The target was a DUF4404 domain-containing protein from unclassified Lentisphaerota.

Target sequence: MPSRTIQELSEKIKNARIGKVEKDELVKLISSLKTELEGLSATNKEHAESIANFAEASAHEAVKKEQNPELREISIKGLTTSVEDFEALHPSLVKIVNRISVMLSNIGI

Starting nanobody, numbered sequentially along the chain: EVQLQASGGGFVQPGGSLRLSCAASGYTSSLFIIGWFRQAPGKEREFVSAIFLGSSPLTYYADSVKGRFTISRDNSKNTVYLQMNSLRAEDTATYYCAPVRLGFSGSFTPKYDYWGQGTQVTVSS

Predicted structure:
Amino acid sequence: MPSRTIQELSEKIKNARIGKVEKDELVKLISSLKTELEGLSATNKEHAESIANFAEASAHEAVKKEQNPELREISIKGLTTSVEDFEALHPSLVKIVNRISVMLSNIGI
Amino acid sequence: EVQLQASGGGFVQPGGSLRLSCAASGYTSSLFIIGWFRQAPGKEREFVSAIFLGSSPLTYYADSVKGRFTISRDNSKNTVYLQMNSLRAEDTATYYCAPVRLGFSGSFTPKYDYWGQGTQVTVSS
Repeated sequence: MPSRTIQELSEKIKNARIGKVEKDELVKLISSLKTELEGLSATNKEHAESIANFAEASAHEAVKKEQNPELREISIKGLTTSVEDFEALHPSLVKIVNRISVMLSNIGI
Repeated sequence: EVQLQASGGGFVQPGGSLRLSCAASGYTSSLFIIGWFRQAPGKEREFVSAIFLGSSPLTYYADSVKGRFTISRDNSKNTVYLQMNSLRAEDTATYYCAPVRLGFSGSFTPKYDYWGQGTQVTVSS
């Protein structure tokens, strides 16, 4: 379920050892992602689940103490790739995912 | 439900090459990642390589096969290949392909609880 996965992601970010500004912005973006994925689930349930799973994996790799840089890059790219086909019908989803991807790419740098 | 079938295994001498194929039966728009796994006798099944089926092909390799194996796909995205070069005795295994997800622990895990048929690769002098 995309909503459950996104809720677990939000809690993971709240407990991560990252700066307060980054944490607060990510939590806000994750809340927006949940709303967009709930809308997408009405017509594209498996895609919504895939997007949620990529978001979770990307966040997990980005906040992990001992990061695997290759897996971090792959998971974040997977996240952005997972929404490429939705630009026309779900532009807000694509914008939110791209912002999340940029923030996750910058964690730990 | 997606059915994937691995094929192309065989007997080869050390240093040789083989090309495995993973053919999808049935279509699914949710199939973003295909992974190759292998299991040698008496060992746990282990991850080998993965490829994303989106517009940008992204690939990932286990350290034990980097530089020797190349994962790819055809233009229709119906078949994924694993080109195995510079084969070694320790590459001997049954090879499987499966739909995968990037899991919670940062590893590629099977999307479903079942495995299709594997294809045997034997590397021996």

All structures and binding outcomes described here came from computational prediction, and none was measured.

## Candidate 1

The binder received histidine in place of both Ser30 and Phe32, serine in place of Gly106 and valine in place of Phe108. These substitutions reduced predicted affinity. Ser30 had hydrogen-bonded to target Glu46, and Phe32 had rested against target His47 and Ser50, while the two CDR3 positions only grazed the surface. The candidate could not be placed reliably, so its contacts were unknown. The starting design remained the incumbent.

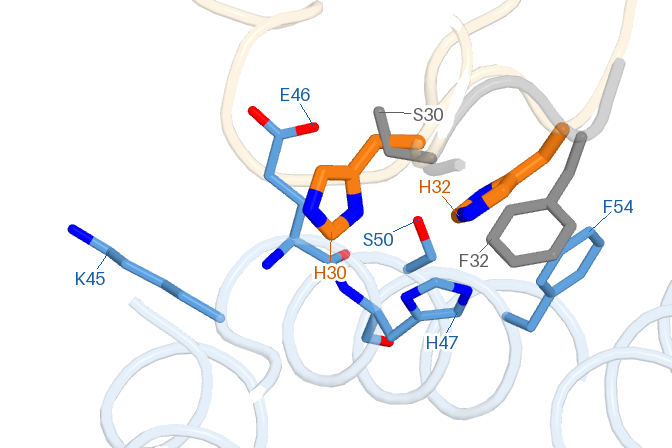
Histidine in place of Phe32 and Ser30, overlaid on the incumbent's pose near target Glu46, His47 and Ser50, with old side chains gray, new ones orange and target residues blue. Only one of the repeated predictions is pictured each time, with dashes for its possible hydrogen bonds; only those that persist from model to model count as bonds in the text.

## Candidate 2

The edits were glutamine in place of Ser29, asparagine in place of Gly54, glutamate in place of Leu58 and leucine in place of Phe108. Next to the incumbent, this variant was predicted to bind worse and was dropped. Ser29 had made a backbone hydrogen bond to target His47, and Leu58 had lain against target Ile74 and Lys77. A carboxylate may suit that partly nonpolar patch poorly, but no dependable pose emerged.

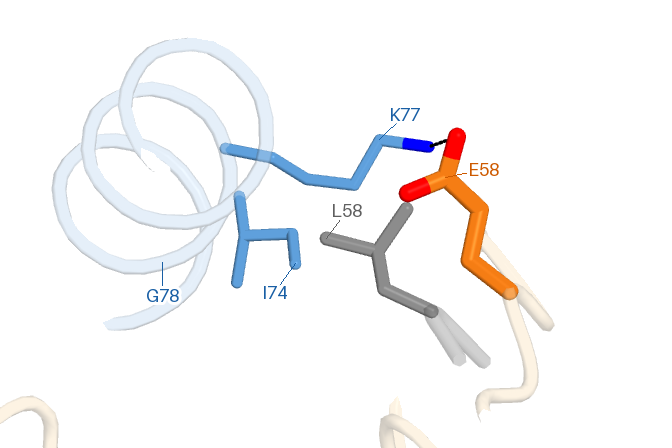
Glutamate in place of Leu58, with target Ile74, Lys77 and Gly78.

## Candidate 3

With tyrosine in place of Phe32 and glutamate in place of Arg101, predicted binding stayed about level. Tyrosine preserved the aromatic ring that had met target His47 and Ser50, and the charge reversal fell on a residue without a steady partner. The new pose was uncertain, and the incumbent was kept.

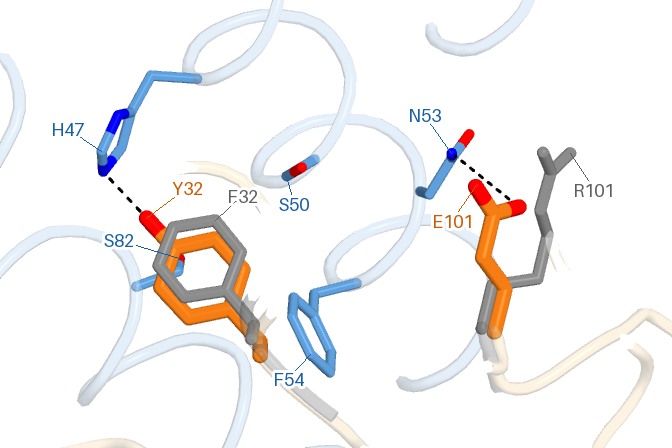
Tyrosine in place of Phe32 and glutamate in place of Arg101, with target His47, Ser50 and Asn53.

## Candidate 4

This candidate put phenylalanine in place of Ile33, threonine in place of Ser56, isoleucine in place of Leu58 and alanine in place of Pro110. The set destabilized the modelled complex and was discarded. Ile33 had touched target Phe54, and Leu58 target Ile74 and Lys77. Both positions stayed hydrophobic but changed shape, which may have spoiled the fit, though the new arrangement was unresolved.

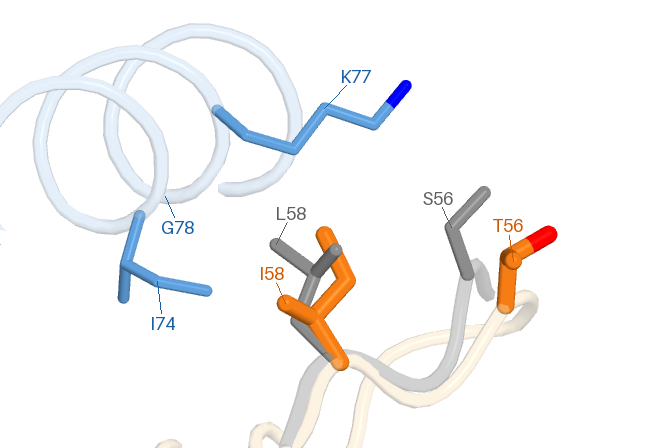
Isoleucine in place of Leu58 and threonine in place of Ser56, overlaid on the incumbent's pose beside target Ile74 and Lys77.

## Candidate 5

Tyrosine in place of Gly54 and arginine in place of Leu58 lowered predicted affinity, and the incumbent stood. Gly54 had only skimmed target Thr81, so a bulky ring there may have crowded the surface or restricted CDR2. Without a trustworthy pose, it was unclear whether arginine kept leucine's contacts with target Ile74 and Lys77.

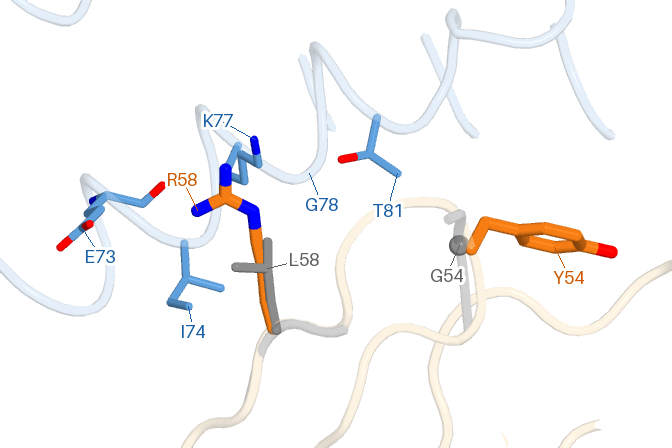
Arginine in place of Leu58 and tyrosine in place of Gly54, superposed on the incumbent near target Ile74, Lys77 and Thr81.

## Candidate 6

A variant with tyrosine in place of Phe32 and arginine in place of Gly106 was computed to bind worse than the incumbent. Gly106 had sat close to target His60, Glu61 and Leu71. Since the tyrosine had been tolerated in candidate 3, the long, charged arginine was the likelier cause, although no firm pose showed why. The pair was set aside.

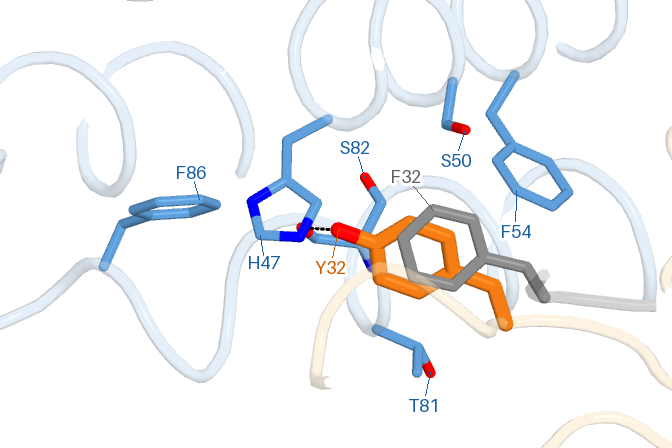
Tyrosine in place of Phe32, with target His47, Ser50, Phe54 and Ser82.

## Candidate 7

The binder took histidine in place of Ser29, glutamine in place of Phe32, phenylalanine in place of Thr59 and serine in place of Leu102. Predicted binding went down, and the incumbent stayed. Leu102 had packed against target Ala57 and Ser75, and Phe32 against target His47 and Ser50. Making both polar plausibly cost hydrophobic contact, but the candidate had no well-defined placement.

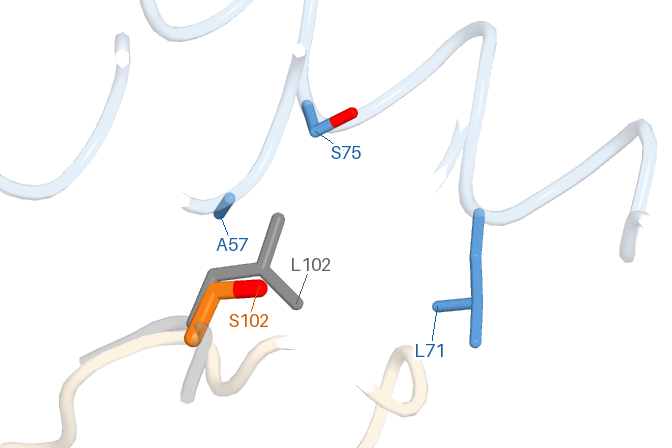
Serine in place of Leu102, overlaid on the incumbent's pose by target Ala57, Leu71 and Ser75.

## Candidate 8

Proline in place of Leu31 and tyrosine in place of Phe32 greatly stabilized the modelled complex, and this candidate became the incumbent. Pro31 only brushed target Glu46, while Tyr32 kept the ring contacts with target His47 and Ser50 and also reached Ser82.

The pose shifted. New hydrogen bonds joined binder Ser55 to target Asp85 and binder Ser56 to target Glu84, and Leu102 gained a backbone hydrogen bond to target Asn53. Binder Ser30 lost its hold on target Glu46, as did Tyr60 on target Glu70. Proline restricts the backbone and may have shaped CDR1 to present the tyrosine, but neither edit was tested alone.

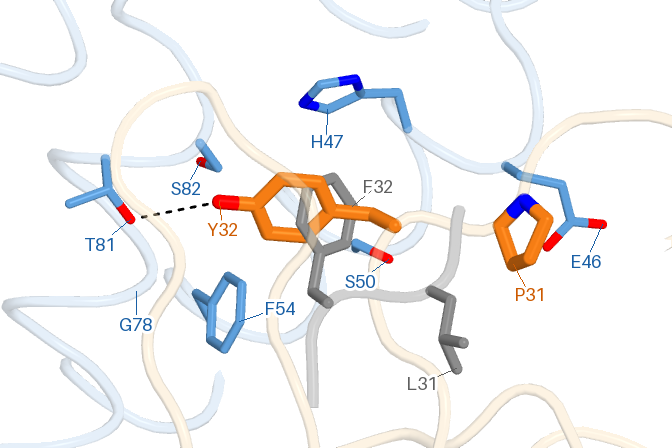
Tyrosine in place of Phe32 and proline in place of Leu31, with target Glu46, His47, Ser50 and Ser82.

## Candidate 9

The edits were asparagine in place of Ser56, glutamine in place of Leu102, leucine in place of Lys111 and valine in place of Tyr112. They sharply reduced predicted affinity and were dropped. In the incumbent, Leu102 sat among target Phe54, Leu71, Ile74 and Ser75. Lys111 formed salt bridges with target Glu46 and Glu49, and Tyr112 hydrogen-bonded to that same Glu46. The new pose was indeterminate, but a polar group facing the oily patch and nonpolar groups facing the acids were likely mismatches.

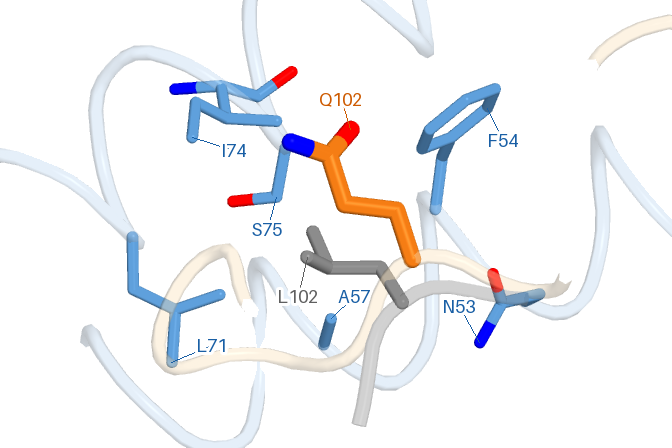
Glutamine in place of Leu102, superposed on the incumbent among target Phe54, Leu71, Ile74 and Ser75.

## Candidate 10

This variant carried histidine in place of Ser56, tyrosine in place of Arg101, glycine in place of Leu102 and arginine in place of Gly106. It was predicted to bind far worse than the incumbent, which stayed. Glycine removed the side chain that had filled the patch around target Phe54 and Leu71. That was a plausible cause, though the other edits and an unsettled pose left it unproven.

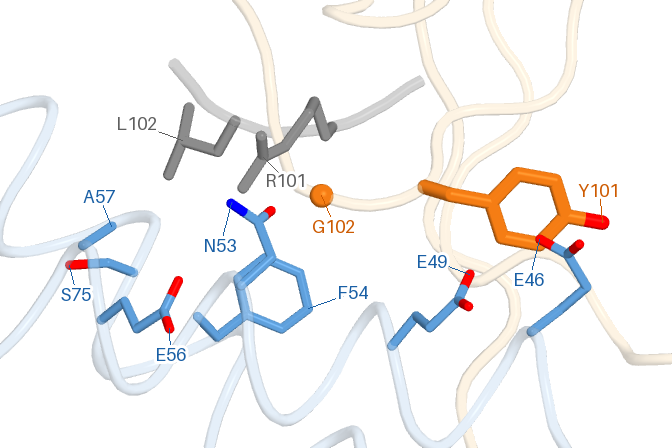
Glycine in place of Leu102 and tyrosine in place of Arg101, overlaid on the incumbent's pose near target Asn53, Phe54 and Glu56.

## Candidate 11

With threonine in place of Ser56 and glutamate in place of Arg101, predicted binding fell steeply, and the candidate was discarded. Ser56 had hydrogen-bonded to target Glu84, and Arg101 had lain at the edge of target Asn53 and Glu56. In the shifted pose, glutamate might have been repelled by that acidic neighbour, but no reliable geometry confirmed it.

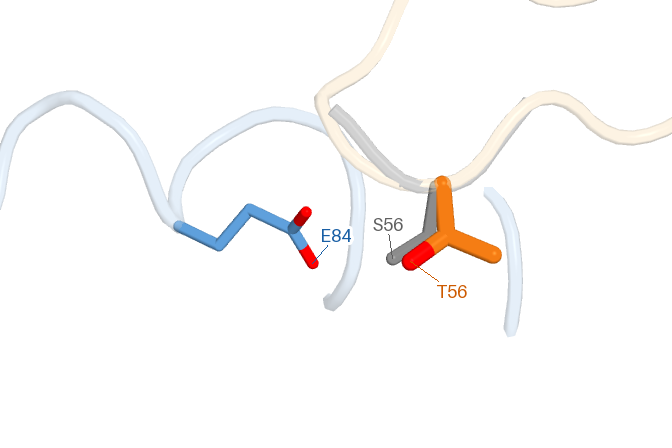
Threonine in place of Ser56, superposed on the incumbent beside target Glu84.

## Candidate 12

Phenylalanine in place of Tyr32 and threonine in place of Ser56 strongly destabilized the modelled complex, so the incumbent held. One edit stripped the hydroxyl from the ring lying against target His47, Ser50 and Ser82, and the other added a methyl group beside target Glu84. With the pose in doubt, contacts could not explain why such small changes cost so much.

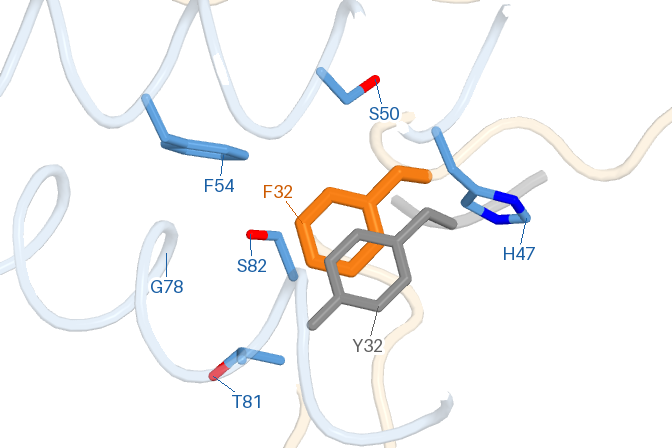
Phenylalanine in place of Tyr32, with target His47, Ser50 and Ser82.

## Candidate 13

Arginine in place of Leu58 and glutamate in place of Arg101 greatly reduced predicted affinity, and the pair was dropped. Leu58 had leaned on target Lys77, and the new contacts could not be established. This loss shared its charge reversal with candidate 11, adding to the suspicion that an acid near target Glu56 suited the shifted pose poorly.

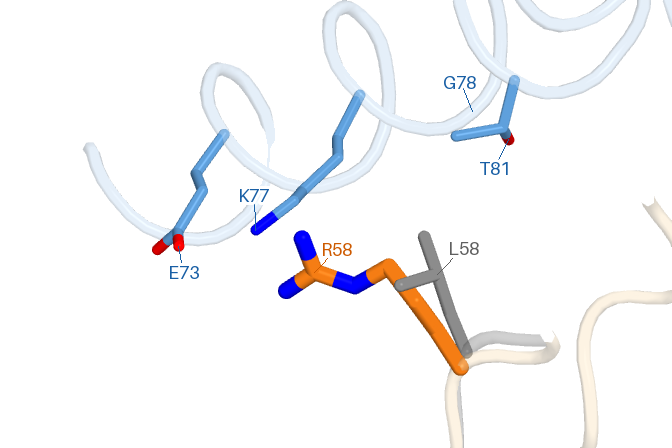
Arginine in place of Leu58, overlaid on the incumbent's pose by target Glu73, Lys77 and Thr81.

## Candidate 14

Next to the incumbent, a variant with threonine in place of Ser56 and phenylalanine in place of Leu102 was expected to bind far worse. Phenylalanine is hydrophobic like leucine, but its rigid ring may have been too large for the space between target Phe54, Leu71 and Ile74. No convincing pose was found, the edits were not separated, and the incumbent stayed.

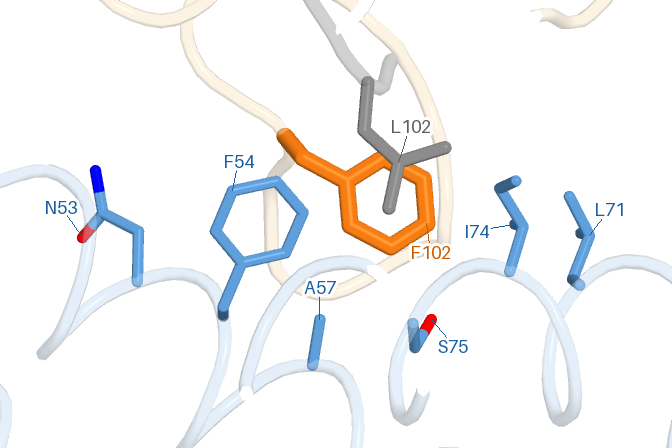
Phenylalanine in place of Leu102, with target Phe54, Leu71, Ile74 and Ser75.

## Candidate 15

The binder received glycine in place of Leu53, threonine in place of Ser56, arginine in place of Leu58 and threonine in place of Gly103. Predicted binding went up, and all four edits passed into the new incumbent.

Arg58 lay against target Lys77 as leucine had, presumably using its aliphatic stem. Thr56 gave up serine's hydrogen bonding to target Glu84. Gly53 and Thr103 only grazed target Thr81 and Leu71, respectively, while binder Ile33 gained contact with target Ser50. These changes did not clearly explain the gain. Thr56 and Arg58 had both appeared in losing candidates, so their effect may have depended on context, perhaps on a CDR2 loosened by Gly53.

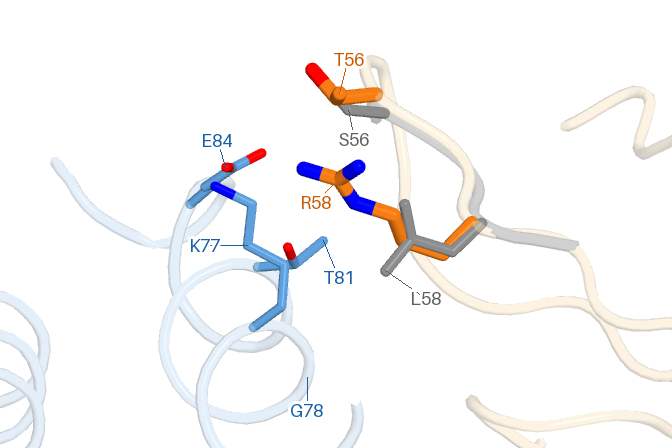
Arginine in place of Leu58 and threonine in place of Ser56, with target Lys77, Thr81 and Glu84.

## Candidate 16

Leucine in place of Phe104 and isoleucine in place of Gly106 severely destabilized the predicted complex and were not kept. Phe104 had spanned target Lys12, Glu56, Ala57 and His60, whereas leucine reached only Ala57 and His60. Binder Ile33 also lost target Ser50. Ile106 added packing against target Asn68, Glu70 and Leu71, and Tyr32 gained a hydrogen bond to the backbone of target Ser82. The broad aromatic face may have been worth more than those additions, or the loop may have needed its glycine.

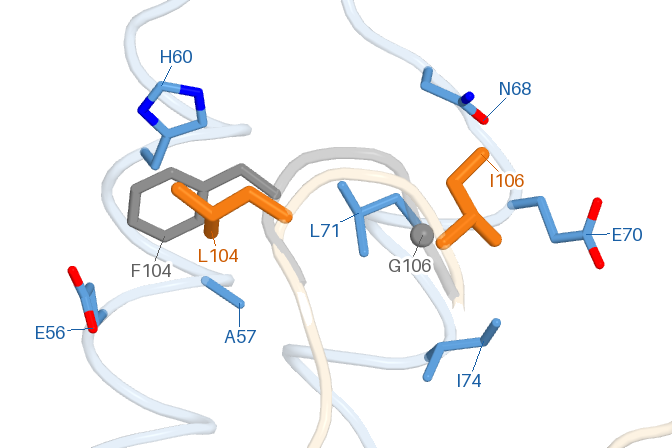
Leucine in place of Phe104 and isoleucine in place of Gly106, with target Glu56, His60, Asn68 and Leu71.

## Candidate 17

The edits were isoleucine in place of Phe52, tryptophan in place of both Arg58 and Leu102, and serine in place of Thr103. They cut predicted affinity heavily, leaving the incumbent in place. Phe52 had covered target Phe54, Gly78 and Thr81, adjoining the patch held by binder Leu102. Tryptophan may have overfilled that patch, as suspected for phenylalanine, but the pose was too uncertain to tell.

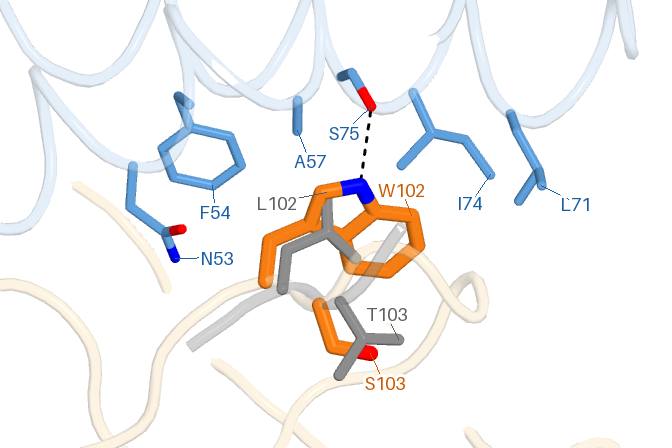
Tryptophan in place of Leu102 and serine in place of Thr103, with target Phe54, Leu71 and Ile74.

## Candidate 18

This variant had arginine in place of Ser30, leucine in place of Phe52, valine in place of Leu102 and serine in place of Thr103. It was predicted to bind about as well as the incumbent, which was retained. Leu52 still met target Phe54 and Thr81. Val102 kept target Phe54 and the backbone hydrogen bond to Asn53, but no longer reached Leu71, Ile74 or Ser75. Binder Tyr32 lost target Phe54. New hydrogen bonds, from Ser55 to target Asp85 and from Arg58 to target Thr81, may have offset the thinner packing.

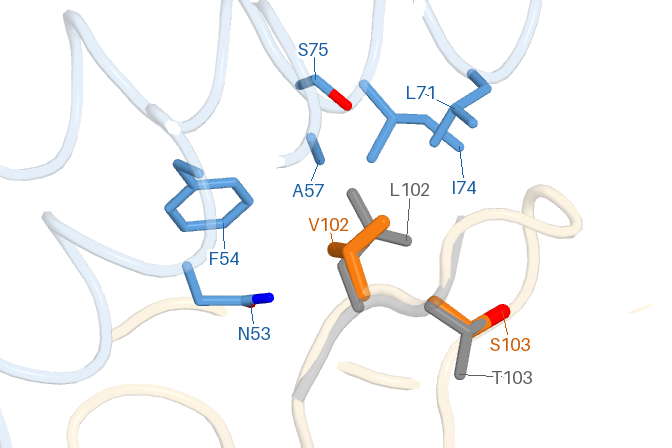
Valine in place of Leu102 and serine in place of Thr103, with target Asn53, Phe54 and Leu71.

## Candidate 19

The binder took leucine in place of Pro31, phenylalanine in place of Ile33, isoleucine in place of Arg58 and glycine in place of Thr103. Predicted binding dropped sharply, and the edits were discarded. Ile58 touched target Lys77 and Thr81, but Phe33 lost target Ser50, Tyr32 lost target Phe54, and Leu102 traded target Ile74 for Ala57. Changing both neighbours of Tyr32 may have unseated CDR1, though no edit was isolated.

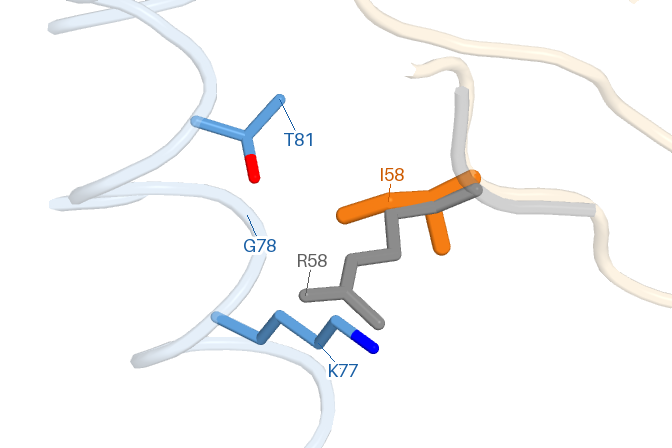
Isoleucine in place of Arg58, with target Lys77, Gly78 and Thr81.

## Final design

Candidate 15 was the best overall, predicted to bind far better than the start, with moderate confidence in its interface. It carried Pro31 and Tyr32 from candidate 8, plus Gly53, Thr56, Arg58 and Thr103.

Final sequence: EVQLQASGGGFVQPGGSLRLSCAASGYTSSPYIIGWFRQAPGKEREFVSAIFGGSTPRTYYADSVKGRFTISRDNSKNTVYLQMNSLRAEDTATYYCAPVRLTFSGSFTPKYDYWGQGTQVTVSS

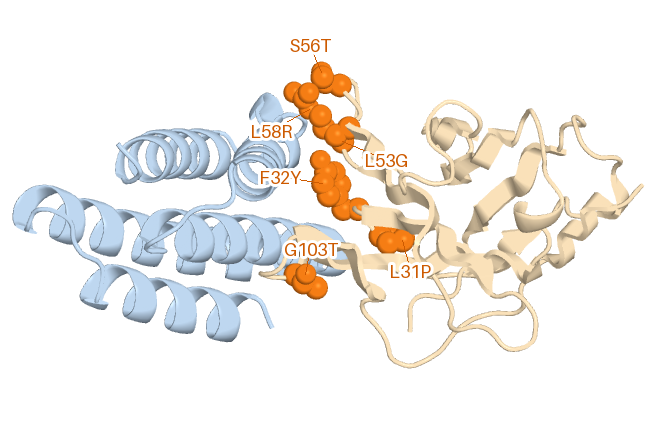
The whole final complex, with the target pale blue, the binder pale orange and side chains that differ from the start as orange spheres.

## What the predictions favored

The predictions favored hydrophobic cover over the helical surface around target Phe54, supplied by binder Tyr32, Ile33, Phe52 and Leu102. Position 102 suited a medium aliphatic side chain: valine was tolerated, in a candidate that also had leucine at 52, whereas every candidate with glycine, a polar residue or an aromatic ring at 102 lost ground. In CDR1, the favored arrangement was proline at 31 together with tyrosine at 32, its ring against target His47, Ser50 and Ser82.

Around that core, the best model laid aromatic Phe104 across target Lys12, Glu56, Ala57 and His60. It met target Glu46 and Glu49 with positively charged Lys111, supported by a hydrogen bond from Tyr112 to the former. Leucine or arginine at binder position 58 could lie against target Lys77.

The predictions disfavored candidates with a bulky residue at 106, aliphatic residues at 111 and 112 or, once the pose had shifted, glutamate at 101. Every candidate combined edits, so these preferences remained inferences about positions acting together.